Designing a nanobody against Head Tail Connector Protein

The target, Head Tail Connector Protein: MEQKLILALLKAKLGISGTFRDEYLNHLILSVQDEIKKQKKIKLDINRYDHMDFLIDYSAFRYDNRDNNILMPKHLQYRLHNLLLENLRSDVDVE

The starting nanobody, numbered sequentially like the target: QVQLVETGGGLVQAGGSLRLSCAASGNAFGIYIMGWYRQAPGKQRELVAAILRSGIAAYADSVQGRFTISRDNAKNAVYLQMNSLTPEDTAVYFCNARSSGRPPTSGGNVYWGQGTQVTVSS

Backbone model:
Amino acid sequence: MEQKLILALLKAKLGISGTFRDEYLNHLILSVQDEIKKQKKIKLDINRYDHMDFLIDYSAFRYDNRDNNILMPKHLQYRLHNLLLENLRSDVDVE
Amino acid sequence: QVQLVETGGGLVQAGGSLRLSCAASGNAFGIYIMGWYRQAPGKQRELVAAILRSGIAAYADSVQGRFTISRDNAKNAVYLQMNSLTPEDTAVYFCNARSSGRPPTSGGNVYWGQGTQVTVSS
């Protein structure tokens, strides 16, 4: 259910219709989630607006730049940094 | 707490049209996505359409071009115009809303309506 929503939103953001790219886009969404989990230790929670919005925007960026090896743009880096800071604060507050 | 109320379901012949409405009541502040899901007997609930506060709309491929989702942000209401209906569209249609937790520790919430039956006869 959630995978279909994320895919539909990504397709809407990219202006893509039809199912031709669905498999690629699903792999890209999973790749973004895995990248963030492995490199930043953040499991993106699609029930949080800030996490879902970042997932869609970074996945769209990765799609638009799929033929190049372009680094994450600064505005997405700042948003990710803020998510990281919030996760560290939440870990402390749980104690 | 948000309550979602669906209206507009019913019986229609194939090729006909229906318009579903859903209004959010209660503490509806922070709703960023509203949408429609449906569940036919013996099937899993599936996405039909979703719309962001910005107005960007996403559709399942099976309804693209036949259904139109829209929203009224002031009323926290969402609408689904369903045209060119076929018996395969027969299902219970559920309104869905997602709110954002502005404090990160609050998280967001997912809300569901009770559902409205849409039946499309041959």

Every structure and outcome here is a computed prediction, with no binding measurements behind it.

In the starting binder, CDR2 residue L52 rests on target L9, and its neighbour A58 on A8 and L9. In CDR3, R98 forms a salt bridge with target E2, hydrogen bonds to N47 and touches L5. With L52→Y, A58→V and R98→L, does the binder hold on any differently? Yes, it is predicted to lose hold. No reliable pose emerges. Leucine cannot replace arginine's polar bonds, and the larger CDR2 residues may crowd the target, but no swap can be singled out.

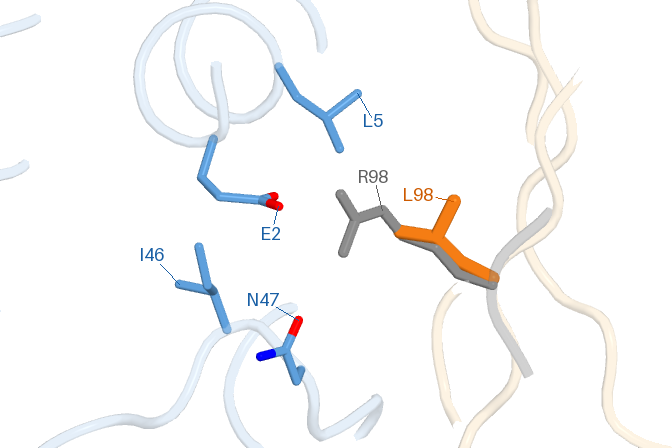
R98→L laid onto the earlier pose near target E2, L5 and N47, with the old side chain gray, the new orange and the target blue. Only one of the repeated predictions is pictured each time, with dashes for its possible hydrogen bonds; the text counts only contacts that most of the models share.

Binder Y32, in CDR1, lies against target Y49. Is Y32→F harmful or helpful to the complex? Helpful, in the prediction, and this design becomes the current lead. F32 nestles against target N47, R48, Y49 and M52. Shedding the hydroxyl probably lets the ring settle in without burying a polar group.

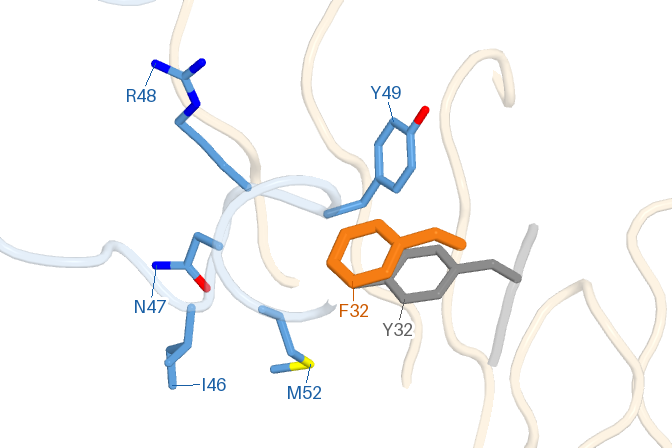
Y32→F beside target N47, R48, Y49 and M52.

Alongside the contacts of binder F32 and R98, CDR3 residue S100 hydrogen bonds to the backbone of target Y49. Is binding worse or better with F32→Y, R98→G and S100→N? It is predicted to be worse. The pose shifts: Y32 and G98 only graze target Y49, N100 meets D50, and framework D61 loses its salt bridge to target K11. Giving up both phenylalanine and arginine may leave the binder poorly anchored.

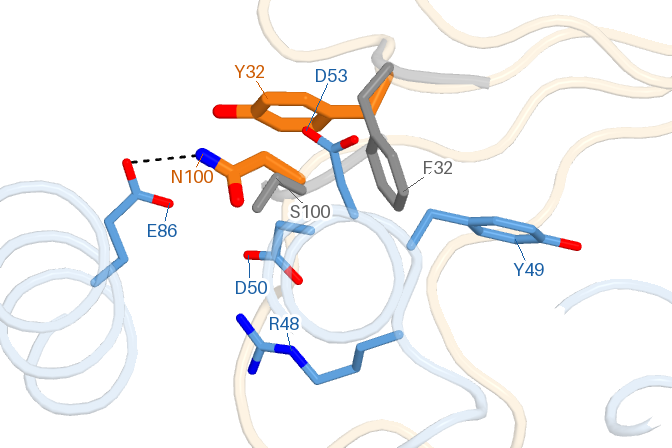
F32→Y and S100→N near target R48, Y49 and D50, with the old binder laid onto the new pose.

Binder A50, in CDR2, just brushes target L5. How does A50→F fare against the current lead? It is predicted to fare far worse. No dependable pose is found, so the explanation is an inference: there is probably too little room for a ring against this target helix.

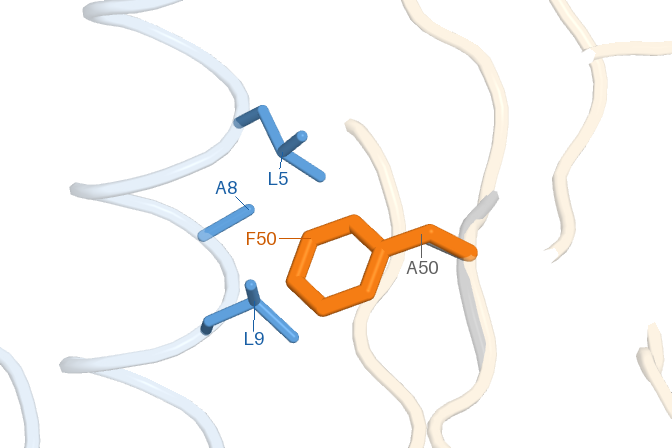
A50→F laid onto the earlier pose beside target L5, A8 and L9.

Binder I56, in CDR2, grazes target A12, while T105 and G107 in CDR3 make no lasting contact. Do I56→L, T105→Y and G107→P undermine what the current lead does well? No, they are predicted to build on it, and all three carry forward. L56 lies against target A12 and K13, while Y105 and P107 stay free. Leucine branches farther from the backbone and may fit the helix better, though the CDR3 swaps could contribute by shaping their loop.

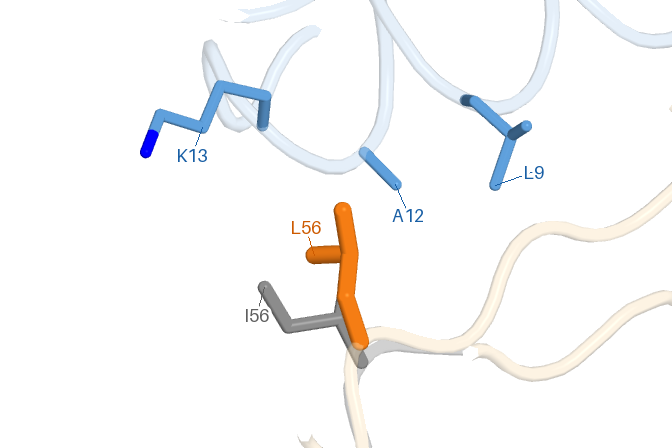
I56→L beside target L9, A12 and K13.

Binder F32 covers target N47, R48, Y49 and M52, L56 covers A12 and K13, and R98 bonds to E2 and N47. If we swap in F32→Y, L56→M and R98→G, does the grip change? Yes, the predicted hold is far weaker. Y32 keeps only target Y49 and M52, M56 keeps only K13, and G98 has no steady partner. Binder S100 also slips off target Y49. Thinner packing and the missing salt bridge probably add up.

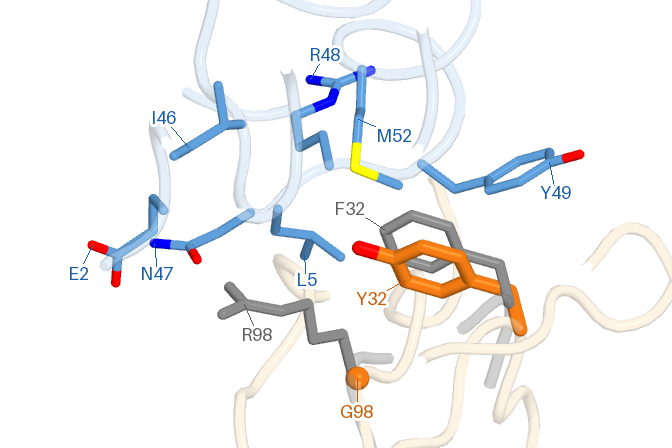
F32→Y and R98→G near target E2, N47, Y49 and M52.

In the binder's CDR3, S106 and N109 have no steady partners, and V110 skims target N47. Are S106→E, N109→K and V110→Q harmful or helpful? Neither; the prediction is roughly neutral, so the current lead stays. E106 remains free, K109 skims target N47, and Q110 skims E2 and N47. Binder I33 picks up target L9. The added charges form no salt bridges, which may explain their small effect.

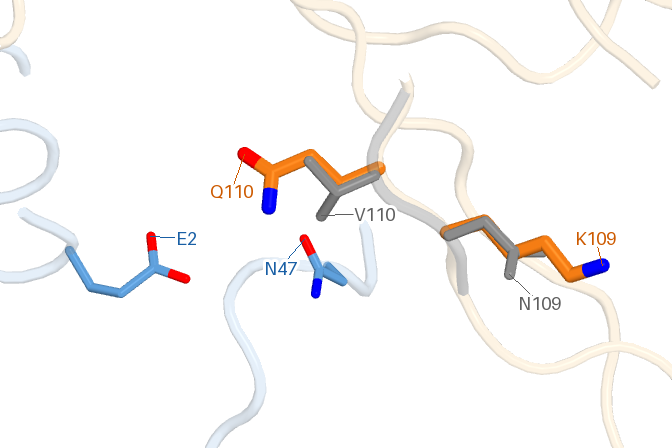
V110→Q and N109→K near target E2 and N47.

Binder F32 occupies its patch around target Y49, L52 rests on L9, and CDR3 residue P104 brushes S90. Is binding worse or better with F32→W, L52→E and P104→I? Neither; predicted binding is about unchanged, and nothing is kept. W32 holds target Y49 and M52 but loses N47 and R48, E52 still meets L9, and I104 brushes R48. Binder Y105 gains contact with target E86 and a backbone hydrogen bond to R48, and I33 reaches L9, while S100 leaves Y49. Gains and losses may cancel.

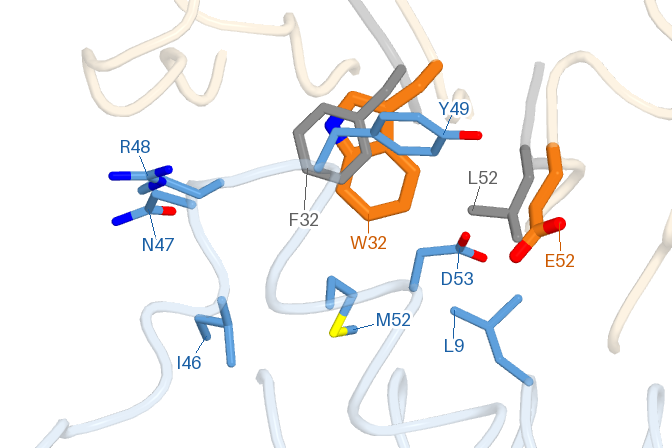
F32→W and L52→E near target L9, Y49 and M52.

Binder Y105 has no steady contact in the current lead. How does Y105→N compare? It is predicted to fare about equally and is not adopted. N105 hydrogen bonds to target S90, but an exposed bond may gain little because water offers similar partners. Tyrosine itself appears dispensable here.

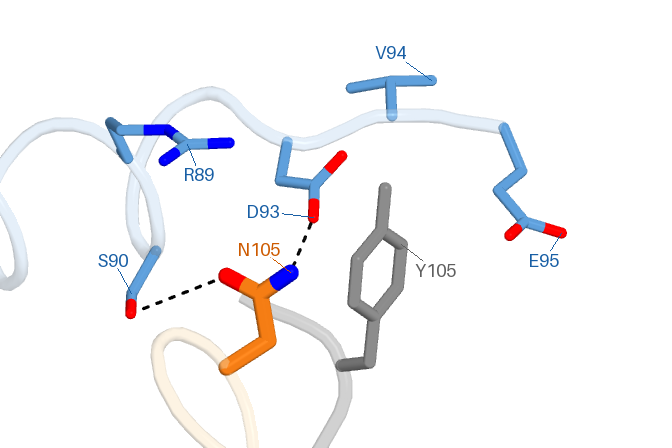
Y105→N near target R89, S90 and D93.

Binder I33, in CDR1, touches target M52, binder L52 touches L9, and CDR3 residue P103 lightly meets R48 and S90. Do I33→L, L52→F and P103→R undermine the current lead? No, they keep pace in the prediction, without replacing it. L33 touches target L5 and M52, and F52 spreads across L9, Y49 and M52. R103 has no steady partner, however, and binder S100 loses target Y49, perhaps offsetting the wider hydrophobic contact.

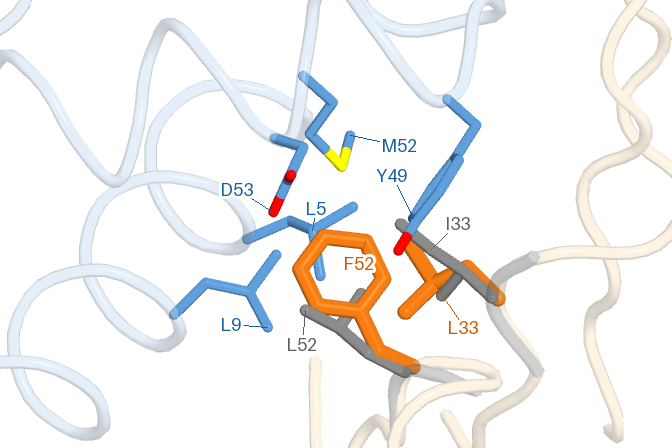
L52→F and I33→L near target L5, L9, Y49 and M52.

The ring of binder F32 spans target N47, R48, Y49 and M52. With F32→L alone, does the binder hold on differently? Yes, it is expected to lose hold. L32 retains only target Y49. Being hydrophobic seems insufficient here, as leucine lacks the ring's broad, flat face.

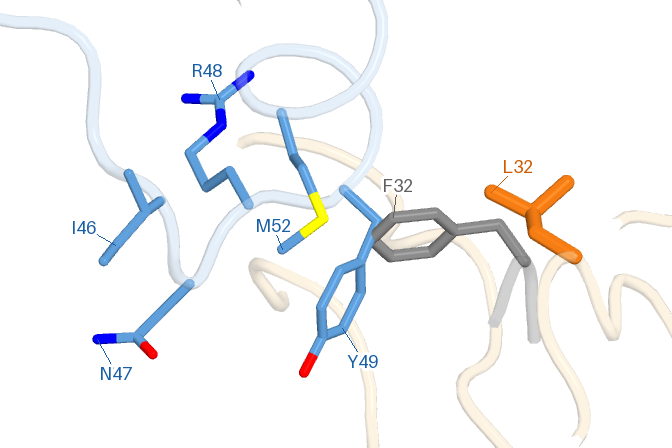
F32→L beside target N47, R48, Y49 and M52.

Binder I33 touches target M52, while P104 brushes S90 and V110 brushes N47. Are I33→V, P104→R and V110→H harmful or helpful? Neither, by the prediction, and the current lead stands. The shorter V33 loses steady contact, R104 grazes target S90 and V94, and H110 hydrogen bonds to N47. These positions may be tolerant, or the new bond may offset the lost packing.

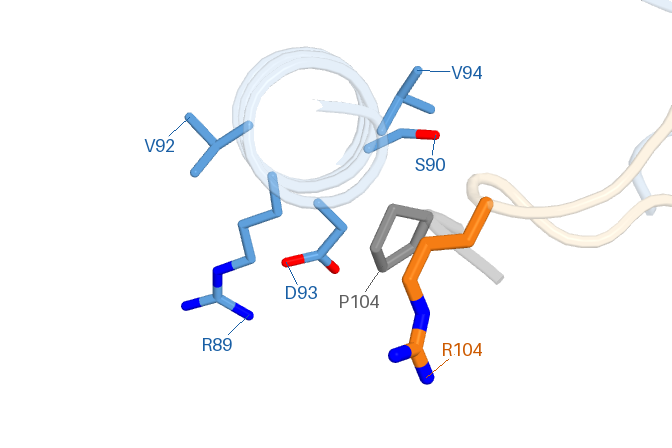
P104→R near target R89, S90 and V94.

In CDR2, binder L52 rests on target L9 and A57 grazes A12, while N109 in CDR3 is free. Is binding worse or better with L52→M, A57→I and N109→K? Predicted binding is better, and the three swaps join the current lead. Binder M52 reaches target L9, Y49 and I56, and binder L56 adds L9. I57 still only grazes target A12, and K109 stays free. Flexible methionine plausibly fills the hydrophobic space between the target helices, although it is not tested alone.

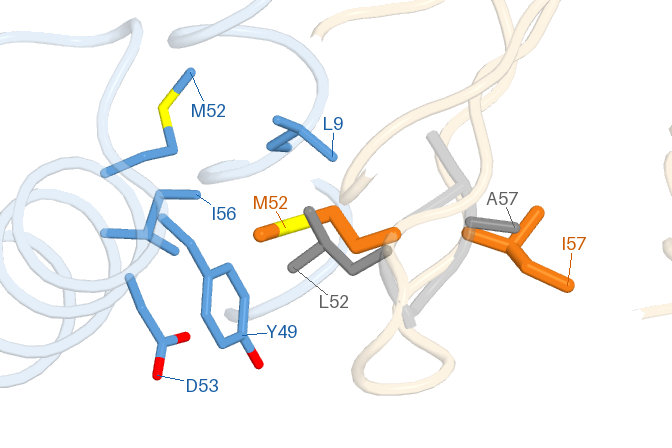
L52→M and A57→I, with target L9, Y49, M52 and I56.

Binder R53 in CDR2 and S106 in CDR3 lack steady partners, and S99 lightly touches target N47. How does a design with R53→S, S99→A and S106→E fare? About as well as the current lead, in the prediction, so it is set aside. S53 and E106 stay free, and A99 keeps the light touch. Elsewhere, binder R98 regains target L5 and P103 meets E86. The swapped side chains probably contribute little to the interface.

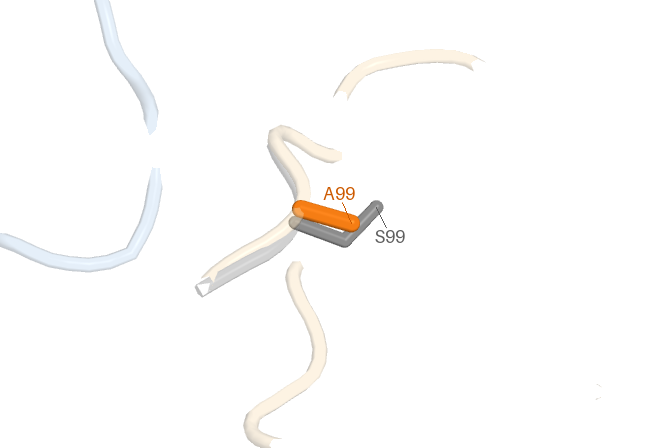
S99→A, with no target residue near enough to draw.

Binder I33 now skims target L5, L9 and M52, S100 bonds to the Y49 backbone, and P103 rests on R48. Do I33→L, S100→N and P103→R undermine this arrangement? No, they are predicted to keep pace, and the current lead remains. L33 settles on target L5, N100 preserves the backbone bond, and R103 forms a salt bridge with E95. Among other shifts, binder P104 gains a backbone hydrogen bond to target R48, while F32 loses target M52. A salt bridge to the target's probably mobile tail may be worth little.

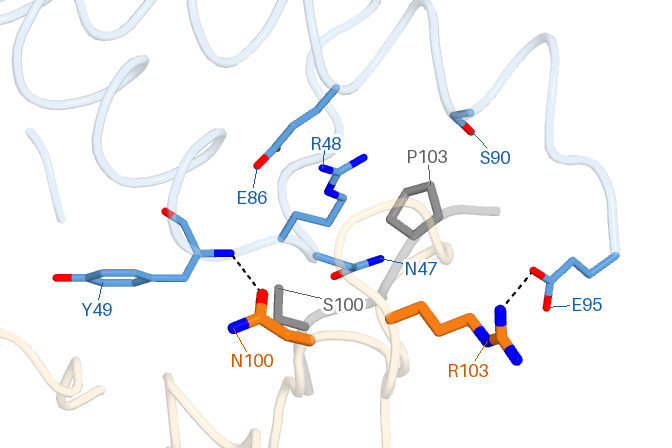
S100→N and P103→R near target R48, Y49 and E95.

Binder S106 makes no lasting contact. If we swap in S106→E by itself, does the hold change? Not really; the prediction is much as before, and serine stays. E106 also finds no partner, probably facing solvent, though binder R98 again touches target L5.

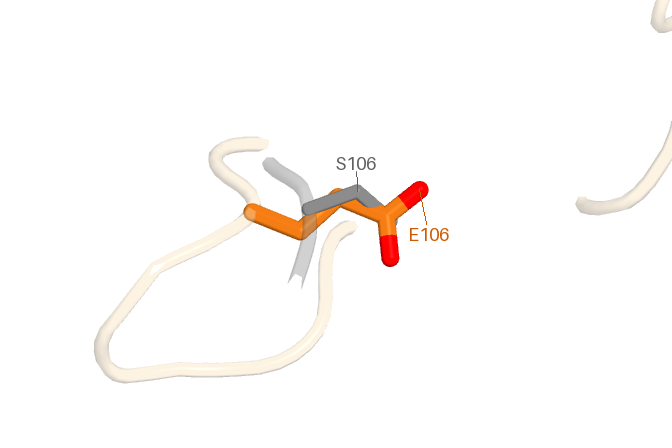
S106→E, with no target residue close enough to show.

The best design overall carries Y32→F, L52→M, I56→L, A57→I, T105→Y, G107→P and N109→K. It is predicted to bind far better than the start, with moderate confidence in the modelled interface.

Its sequence is: QVQLVETGGGLVQAGGSLRLSCAASGNAFGIFIMGWYRQAPGKQRELVAAIMRSGLIAYADSVQGRFTISRDNAKNAVYLQMNSLTPEDTAVYFCNARSSGRPPYSPGKVYWGQGTQVTVSS

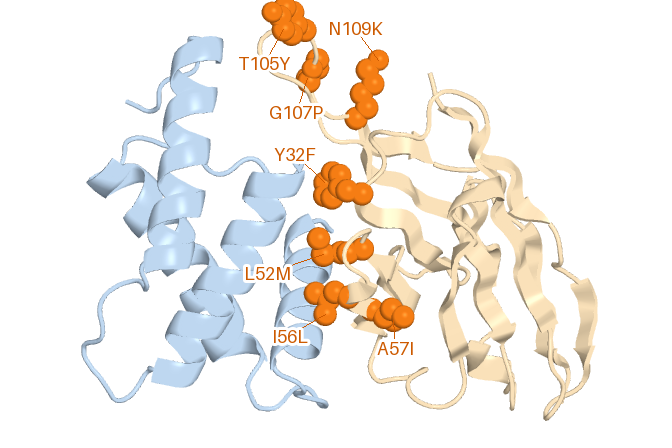
The final complex, with the target pale blue, the binder pale orange and side chains changed from the start as orange spheres.

The predictions favor phenylalanine at binder position 32, against target N47, R48, Y49 and M52. Tyrosine and leucine each do worse there, while tryptophan keeps pace in a combined design. In CDR2 they favor hydrophobic side chains along target L9, A12 and K13, with methionine at 52 and leucine at 56, though both arrive with other swaps and 52 appears to tolerate varied residues. Binder A58 sits against target A8 and L9, and position 50 is best left small.

The modelled interface also rests on the binder's framework, with Y37, R45 and W112 around target M1, L47 on L5, and D61 paired with K11. In CDR3, R98 bonds to target E2 and N47, S100 and G101 bond to the backbone at Y49 and N47, and P103 rests on R48. Every design that replaces R98 is predicted to be worse, although each has other swaps too. The predictions argue against removing that arginine or putting a bulky ring at 50, and show little reward for extra charges or hydrogen bonds at CDR3 positions 103 to 106.